# Fitting a minibinder around a tryptophan on a UBP-type domain

A tryptophan on one of the target's strands offers a broad aromatic surface, with a second tryptophan, a leucine and several charged residues completing the site. The target is a UBP-type domain-containing protein from Actinomycetes, possibly a single domain of it, and its partner is a 64-residue minibinder.

Target sequence: MTSGVPTSPNGSAPRCEHVDGLPSITPRSRGCTPCEVGGDGWTALRVCMTCGWVACSDDSPHRHARMHYQETDHPLAAAMDPGSTWRWCYVHERLV

Starting binder: SSLNLHVPAIYLDEDGNRVIAIAEEKTGNIYKIRFPKEAVETLEQWRKVIEEAKEKVKEIIEQQ

This is the structural model for those sequences.
Amino acid sequence: MTSGVPTSPNGSAPRCEHVDGLPSITPRSRGCTPCEVGGDGWTALRVCMTCGWVACSDDSPHRHARMHYQETDHPLAAAMDPGSTWRWCYVHERLV
Amino acid sequence: SSLNLHVPAIYLDEDGNRVIAIAEEKTGNIYKIRFPKEAVETLEQWRKVIEEAKEKVKEIIEQQ
């Protein structure tokens, strides 16, 4: 199913094609493994919609989910917060 | 508080400003708070700026 992205107060956005053809993924961990190895914490977790890699958010000290995007070019990360259903596209810089 | 705000991303815009994208869970609305790149040099300053951005968004929402 192609999801629509609600417009923000700052304008409307065109359709993000990266939501098409996503594989079925399962989160590969319960936490941010690089943070756990380093003995660090995180503010929030994201899961990569391409491969299931779980890593810490941009408002976390280490921003490992963005590093995953930078290393893999996988464009979408989903929120893992309970009750959250949103996804962020790093390429289009908006919710999808 | 009762407002459920998330930070889906922090990035640089095309003008070199740092952008904090803040999502309001209940509505799906996104608020983008911009700071000059020069405003933050350390992780501690980043944590403070993120908190300030969230407070600014709360004020915007409360004034609606």

All structures here are models, and every effect on binding is predicted from them rather than measured.

At the start, binder Pro8, Ala9, Tyr11 and Ala21 gather around target Trp88, while binder His6 and Pro8 rest on target Trp86. The binder's backbone makes hydrogen bonds from Val7 to target Arg46, and from Ile10 to target Asp58 and Arg63. Each trial is compared with the working design, the best so far. Residues belong to the binder unless marked as the target's.

## Trial 1

Ala9Ser, Asn29Glu and Lys54Ala come out far behind in the prediction. Ser9 stays against target Trp88 and adds a hydrogen bond to target Arg66, but position 29 leaves target Pro9, and Pro8 loses target Leu95. The new bond apparently cannot cover the combined cost.

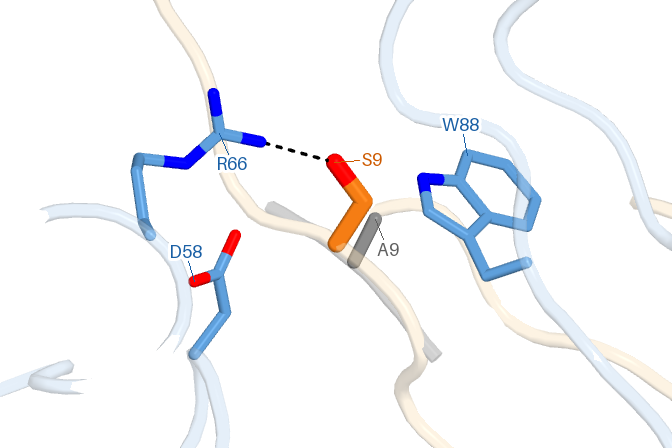
Ala9Ser, with the old side chain gray, the new one orange, and target Asp58, Arg66 and Trp88 blue. In every panel, a dashed line is a polar contact in that particular model; some don't hold up in repeat predictions, and the text doesn't count them.

## Trial 2

Tyr11Leu with Glu25Gln comes out about level and is not kept. Leu11 holds target Glu93, though both it and Ala21 lose target Trp88. Gln25 preserves the hydrogen bond to target Ser84, suggesting that this contact needs no charge.

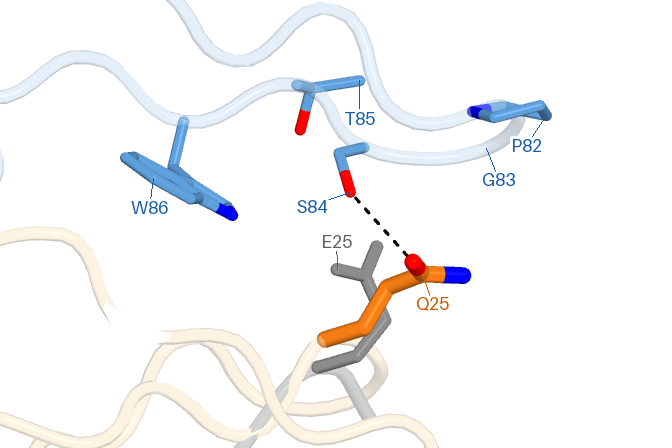
Glu25Gln beside target Ser84 and Trp86.

## Trial 3

Pro8Ser, Leu12Tyr and Leu43Arg fall behind. Ser8 still meets both target tryptophans but loses target Leu95, plausibly for want of proline's nonpolar ring. The binder shifts and picks up contacts, including a hydrogen bond from His6 to target Asp81, while Tyr12 and Arg43 hardly engage.

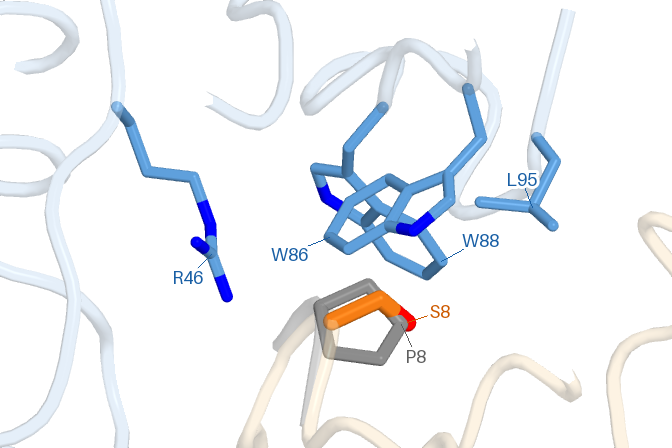
Pro8Ser among target Trp86, Trp88 and Leu95.

## Trial 4

With Ala9Tyr, Ala23Leu and Ile30Asn, the design lands far behind and cannot be placed reliably. Tyrosine may crowd target Trp88, where alanine fitted, and asparagine puts a polar amide where Ile30 met target Leu95.

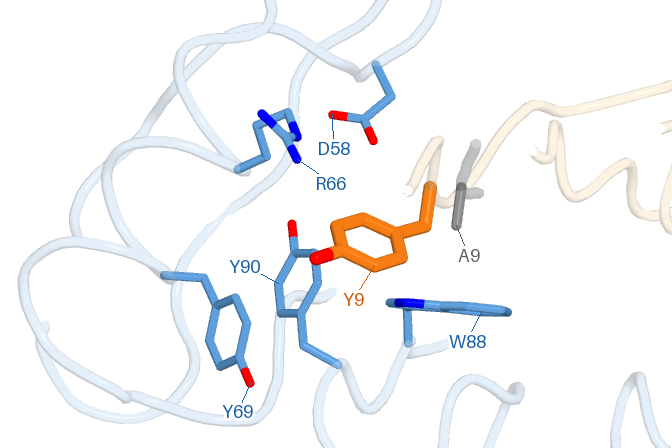
Ala9Tyr near target Arg66, Trp88 and Tyr90.

## Trial 5

The prediction puts Val7Leu with Ala9Arg far behind. No dependable binding geometry emerges. Both changes enlarge loop residues that lay against the target, at its Asp59 and Trp88 respectively, so crowding is a reasonable guess.

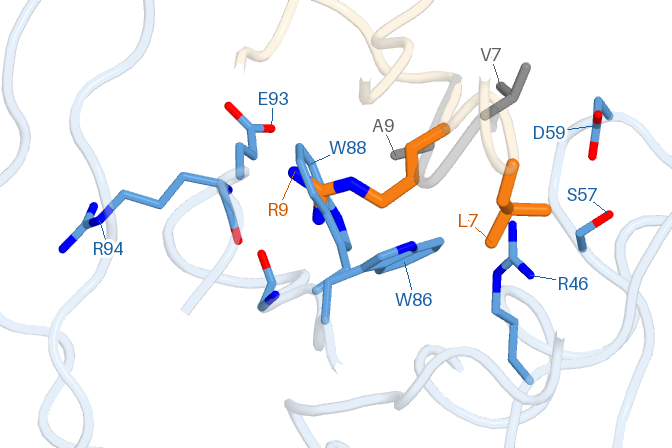
Val7Leu and Ala9Arg laid onto the earlier pose, near target Arg46, Asp59 and Trp88.

## Trial 6

Pro8Glu and Tyr31Met trail by a wide margin, leaving the binder's position uncertain. Tyr31 had no lasting contact, so suspicion falls on the carboxylate introduced where proline lay against target Trp86, Trp88 and Leu95.

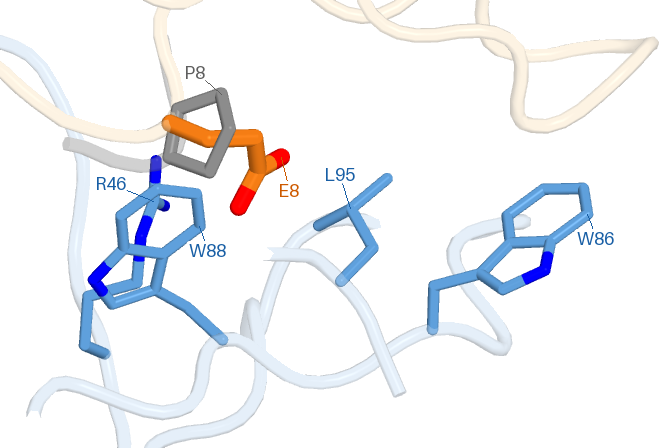
Pro8Glu with target Trp86, Trp88 and Leu95.

## Trial 7

Ala9Pro plus Glu25Gly comes out far behind, without a trustworthy model of the complex. Proline may distort the loop beside target Trp88, and glycine removes the side chain that bonded to target Ser84.

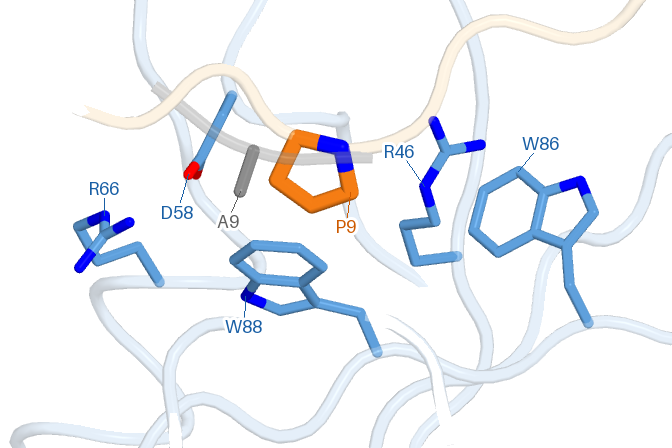
Ala9Pro near target Asp58, Trp86 and Trp88.

## Trial 8

Pairing Pro8Ser with Ile10Leu leaves the design far behind. The binder shifts, and Ser8 again loses target Leu95. On the first strand, Leu10 keeps its backbone hydrogen bonds but comes off target Asp59, so side-chain fit may matter even when those bonds survive.

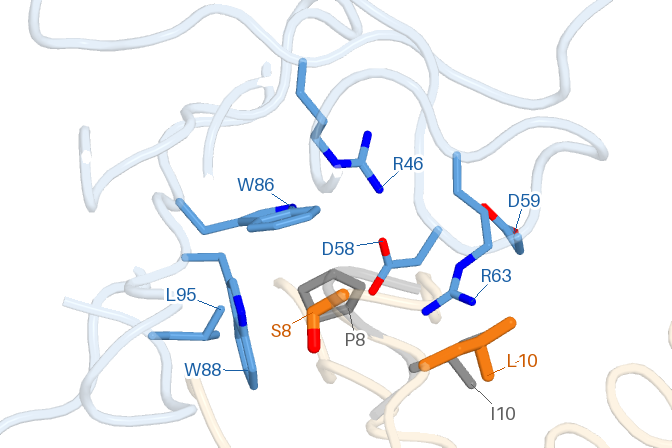
Ile10Leu and Pro8Ser with target Asp58, Asp59, Trp86 and Trp88.

## Trial 9

Tyr11Asp and Ile50Trp finish far behind in the prediction, with no reliable placement. Aspartate could repel target Glu93, which the tyrosine lay against, and a tryptophan on the helix may be too large beside target Asp59.

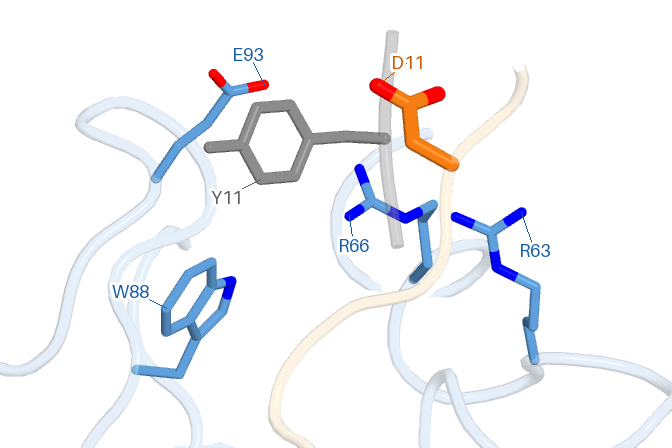
Tyr11Asp beside target Trp88 and Glu93.

## Trial 10

His6Trp, Pro8Gln and Tyr11Ile drop far behind, and the modelled complex becomes doubtful. Between them, the original residues covered both target tryptophans, but no single change can be blamed.

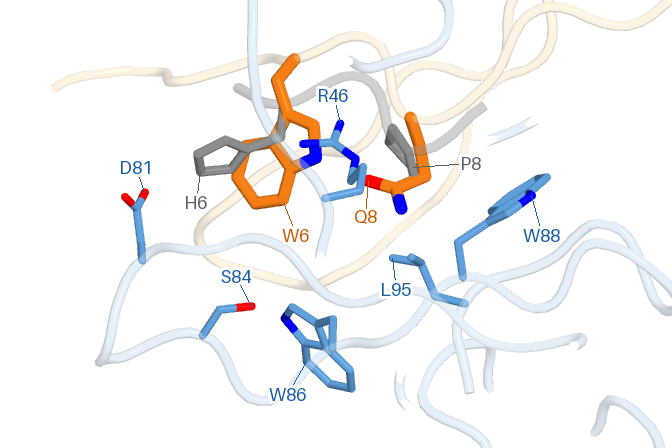
Pro8Gln and His6Trp near target Asp81, Trp86 and Trp88.

## Trial 11

Ile10Leu with Tyr11Phe comes out far behind. Leu10 retains isoleucine's contacts, while Phe11 loses target Trp88 and Glu25 no longer nestles against target Ser84. These modest differences do not explain so large a drop.

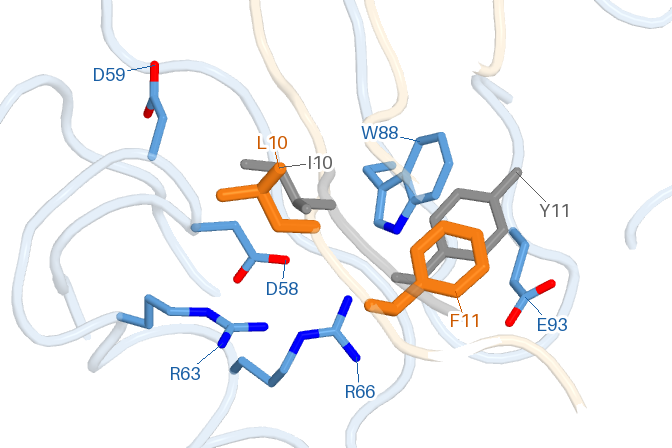
Ile10Leu and Tyr11Phe with target Asp58, Trp88 and Glu93.

## Trial 12

Tyr11Ile, Leu12Glu and Leu43Ile run about even with the working design, which stays. The binder shifts, bringing Trp46 against target Arg63. Like leucine earlier, Ile11 keeps target Glu93 and gives up target Trp88, so a ring here appears dispensable in some combinations.

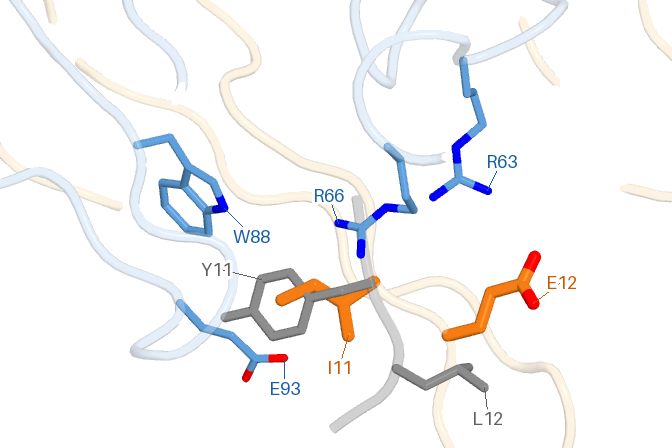
Tyr11Ile and Leu12Glu near target Arg63, Trp88 and Glu93.

## Trial 13

Val7His, Pro8Tyr and Ile10Tyr put the design far behind, with no convincing bound arrangement. Bulky rings along this stretch may keep the backbone from reaching target Arg46 and Asp58.

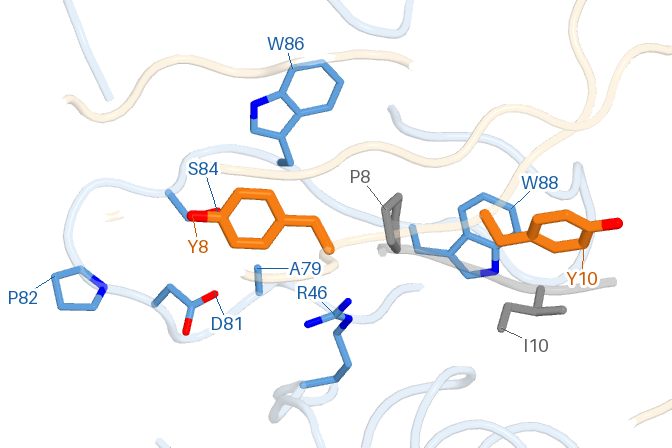
Pro8Tyr and Ile10Tyr with target Arg46, Trp86 and Trp88.

## Trial 14

Arg18Tyr, Lys32Arg and Arg47Tyr come out ahead in the prediction and enter the working design. Tyr47, on the helix, now rests on target Pro61, a common pairing of rings. Arg32 keeps lysine's hydrogen bond to the backbone of target Glu93, Tyr18 grazes target Arg63, and Ile30 gains target Trp88. Added nonpolar contact may explain the gain, though no change is isolated.

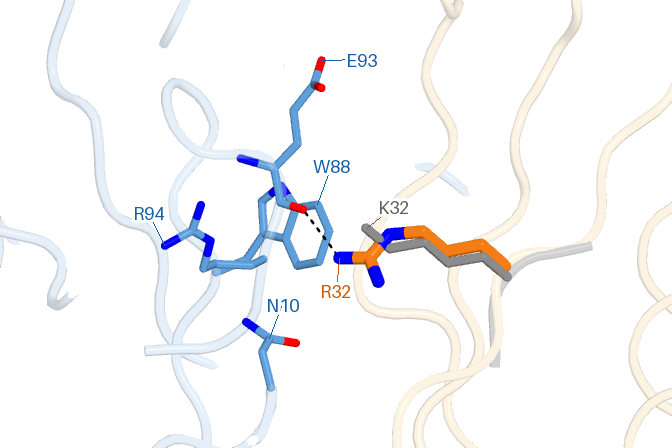
Lys32Arg beside target Trp88, Glu93 and Arg94.

## Trial 15

Ile30Val and Leu43Pro move ahead, and both are carried forward. On the third strand, Val30 keeps target Leu95 but loses target Trp88. Position 43 leaves target Pro61, and Ile10's backbone bonds to target Arg66 instead of target Arg63. The contacts offer no clear reason for the improvement.

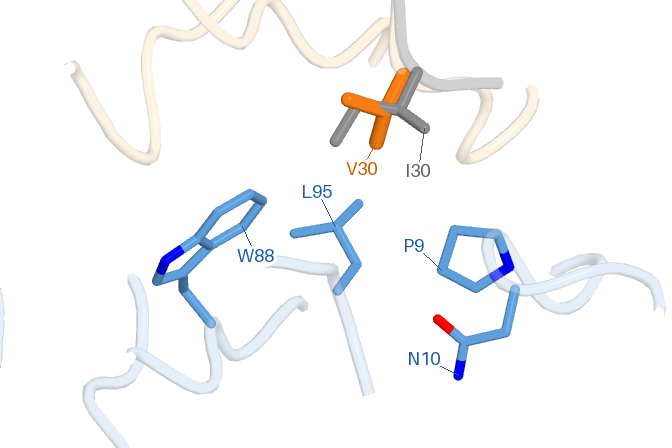
Ile30Val near target Trp88 and Leu95.

## Trial 16

Ile10Val with Ala23Leu ends roughly level and is set aside. Leu23 reaches target Trp86 and Leu95, and Trp46 bonds to the target backbone at Asp58 and Ser60. However, the shorter Val10 loses target Asp59, Pro8 loses target Leu95, and Tyr11 loses target Trp88. Gains and losses may cancel.

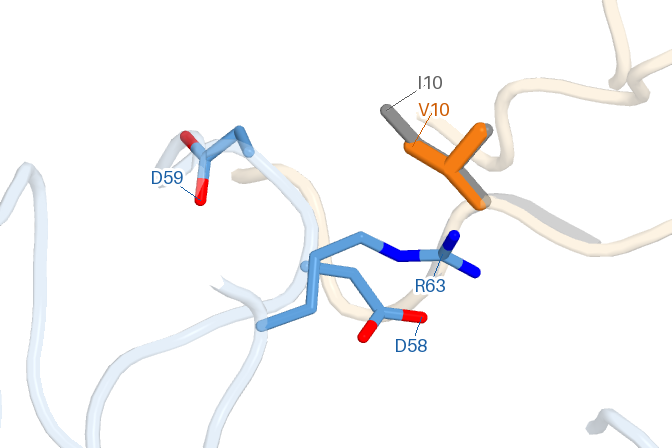
Ile10Val beside target Asp58, Asp59 and Arg63.

## Trial 17

Pro8Lys and Ile10Val fall far behind. The binder sits differently, with Lys8 and Val10 making backbone hydrogen bonds to target Thr43 and Trp42, respectively. A charged, flexible lysine probably substitutes poorly for proline on the aromatic patch.

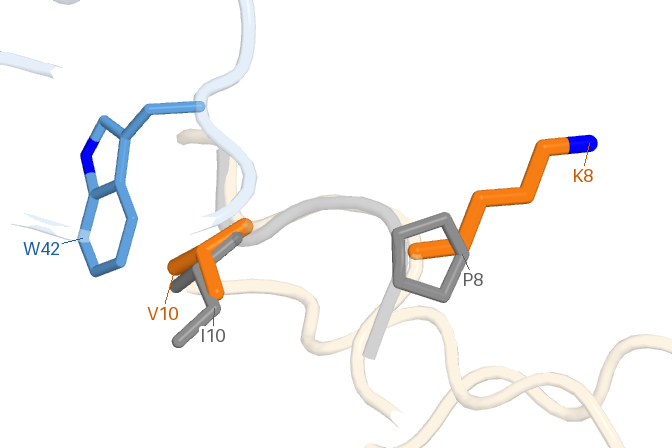
Ile10Val and Pro8Lys near target Trp42, with the old binder laid onto the new pose.

## Trial 18

The prediction puts Asn4Arg with Ala23Leu ahead, and both join the working design. Where Asn4 had no stable partner, Arg4 hydrogen-bonds to target Ser84 and the backbone of target Pro82. From the second strand, Leu23 spans target Trp86 and Leu95, where alanine only brushed the latter. Val30 gains target Trp88 as Tyr11 leaves it, Pro8 gives up target Leu95, and Ile10 loses its bond to target Arg66. The longer reach of either new side chain could be responsible.

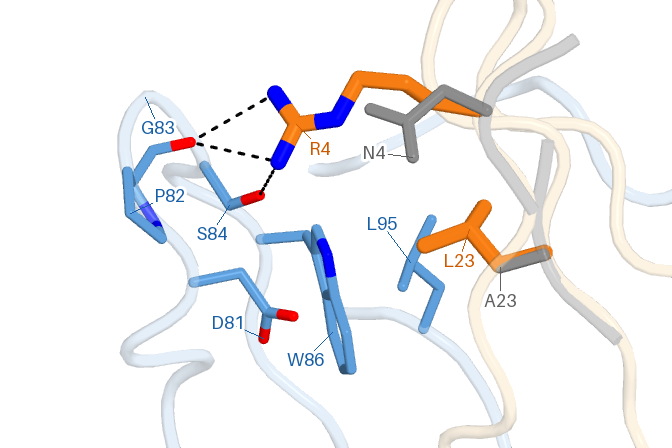
Asn4Arg and Ala23Leu with target Pro82, Ser84, Trp86 and Leu95.

## Trial 19

Val7Glu and Pro8Ser come out far behind, and the binder finds no dependable seat. Glutamate may be repelled by target Asp59, which valine touched, while serine offers the target tryptophans less nonpolar surface.

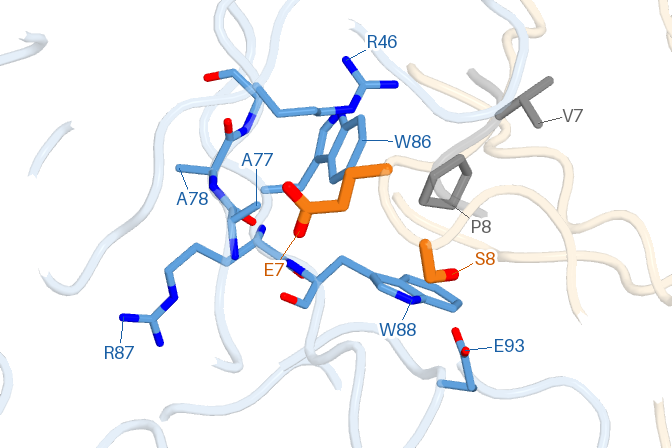
Pro8Ser and Val7Glu laid onto the earlier pose, near target Arg46, Trp86 and Trp88.

## The final design and what the target wants

The best design comes from trial 18 and stands far ahead of the start in the prediction, with a confidently modelled interface. It carries Asn4Arg, Arg18Tyr, Ala23Leu, Ile30Val, Lys32Arg, Leu43Pro and Arg47Tyr.

Final binder: SSLRLHVPAIYLDEDGNYVIAILEEKTGNVYRIRFPKEAVETPEQWYKVIEEAKEKVKEIIEQQ

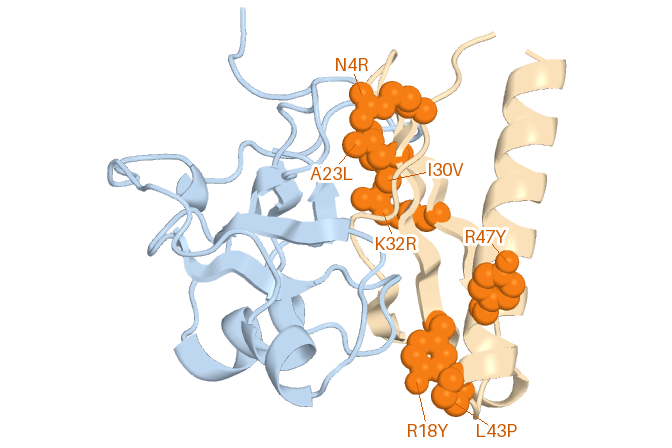
The final complex, with the target pale blue, the binder pale orange, and side chains that differ from the start as orange spheres.

The predictions favor a compact, nonpolar run of Val7, Pro8, Ala9 and Ile10, which covers the target tryptophans and presents its backbone to target Arg46 and Asp58. Every variant altered at positions 7 to 9 falls behind, although always with accompanying changes. Position 11 appears more forgiving, accepting leucine or isoleucine in some combinations.

Around this core, the favored design sets nonpolar Ala21, Leu23 and Val30 on the patch formed by target Trp86, Trp88 and Leu95. His6 also lies against target Trp86, and Ile50 against target Asp59. Long polar side chains serve the edges, with Arg4 and Glu25 bonding to target Ser84, and Arg32 to the backbone of target Glu93. The predictions argue against added bulk or charge at positions 7 to 9, leucine or tyrosine at 10, and acidic residues at 7 or 11, beside the target's own carboxylates.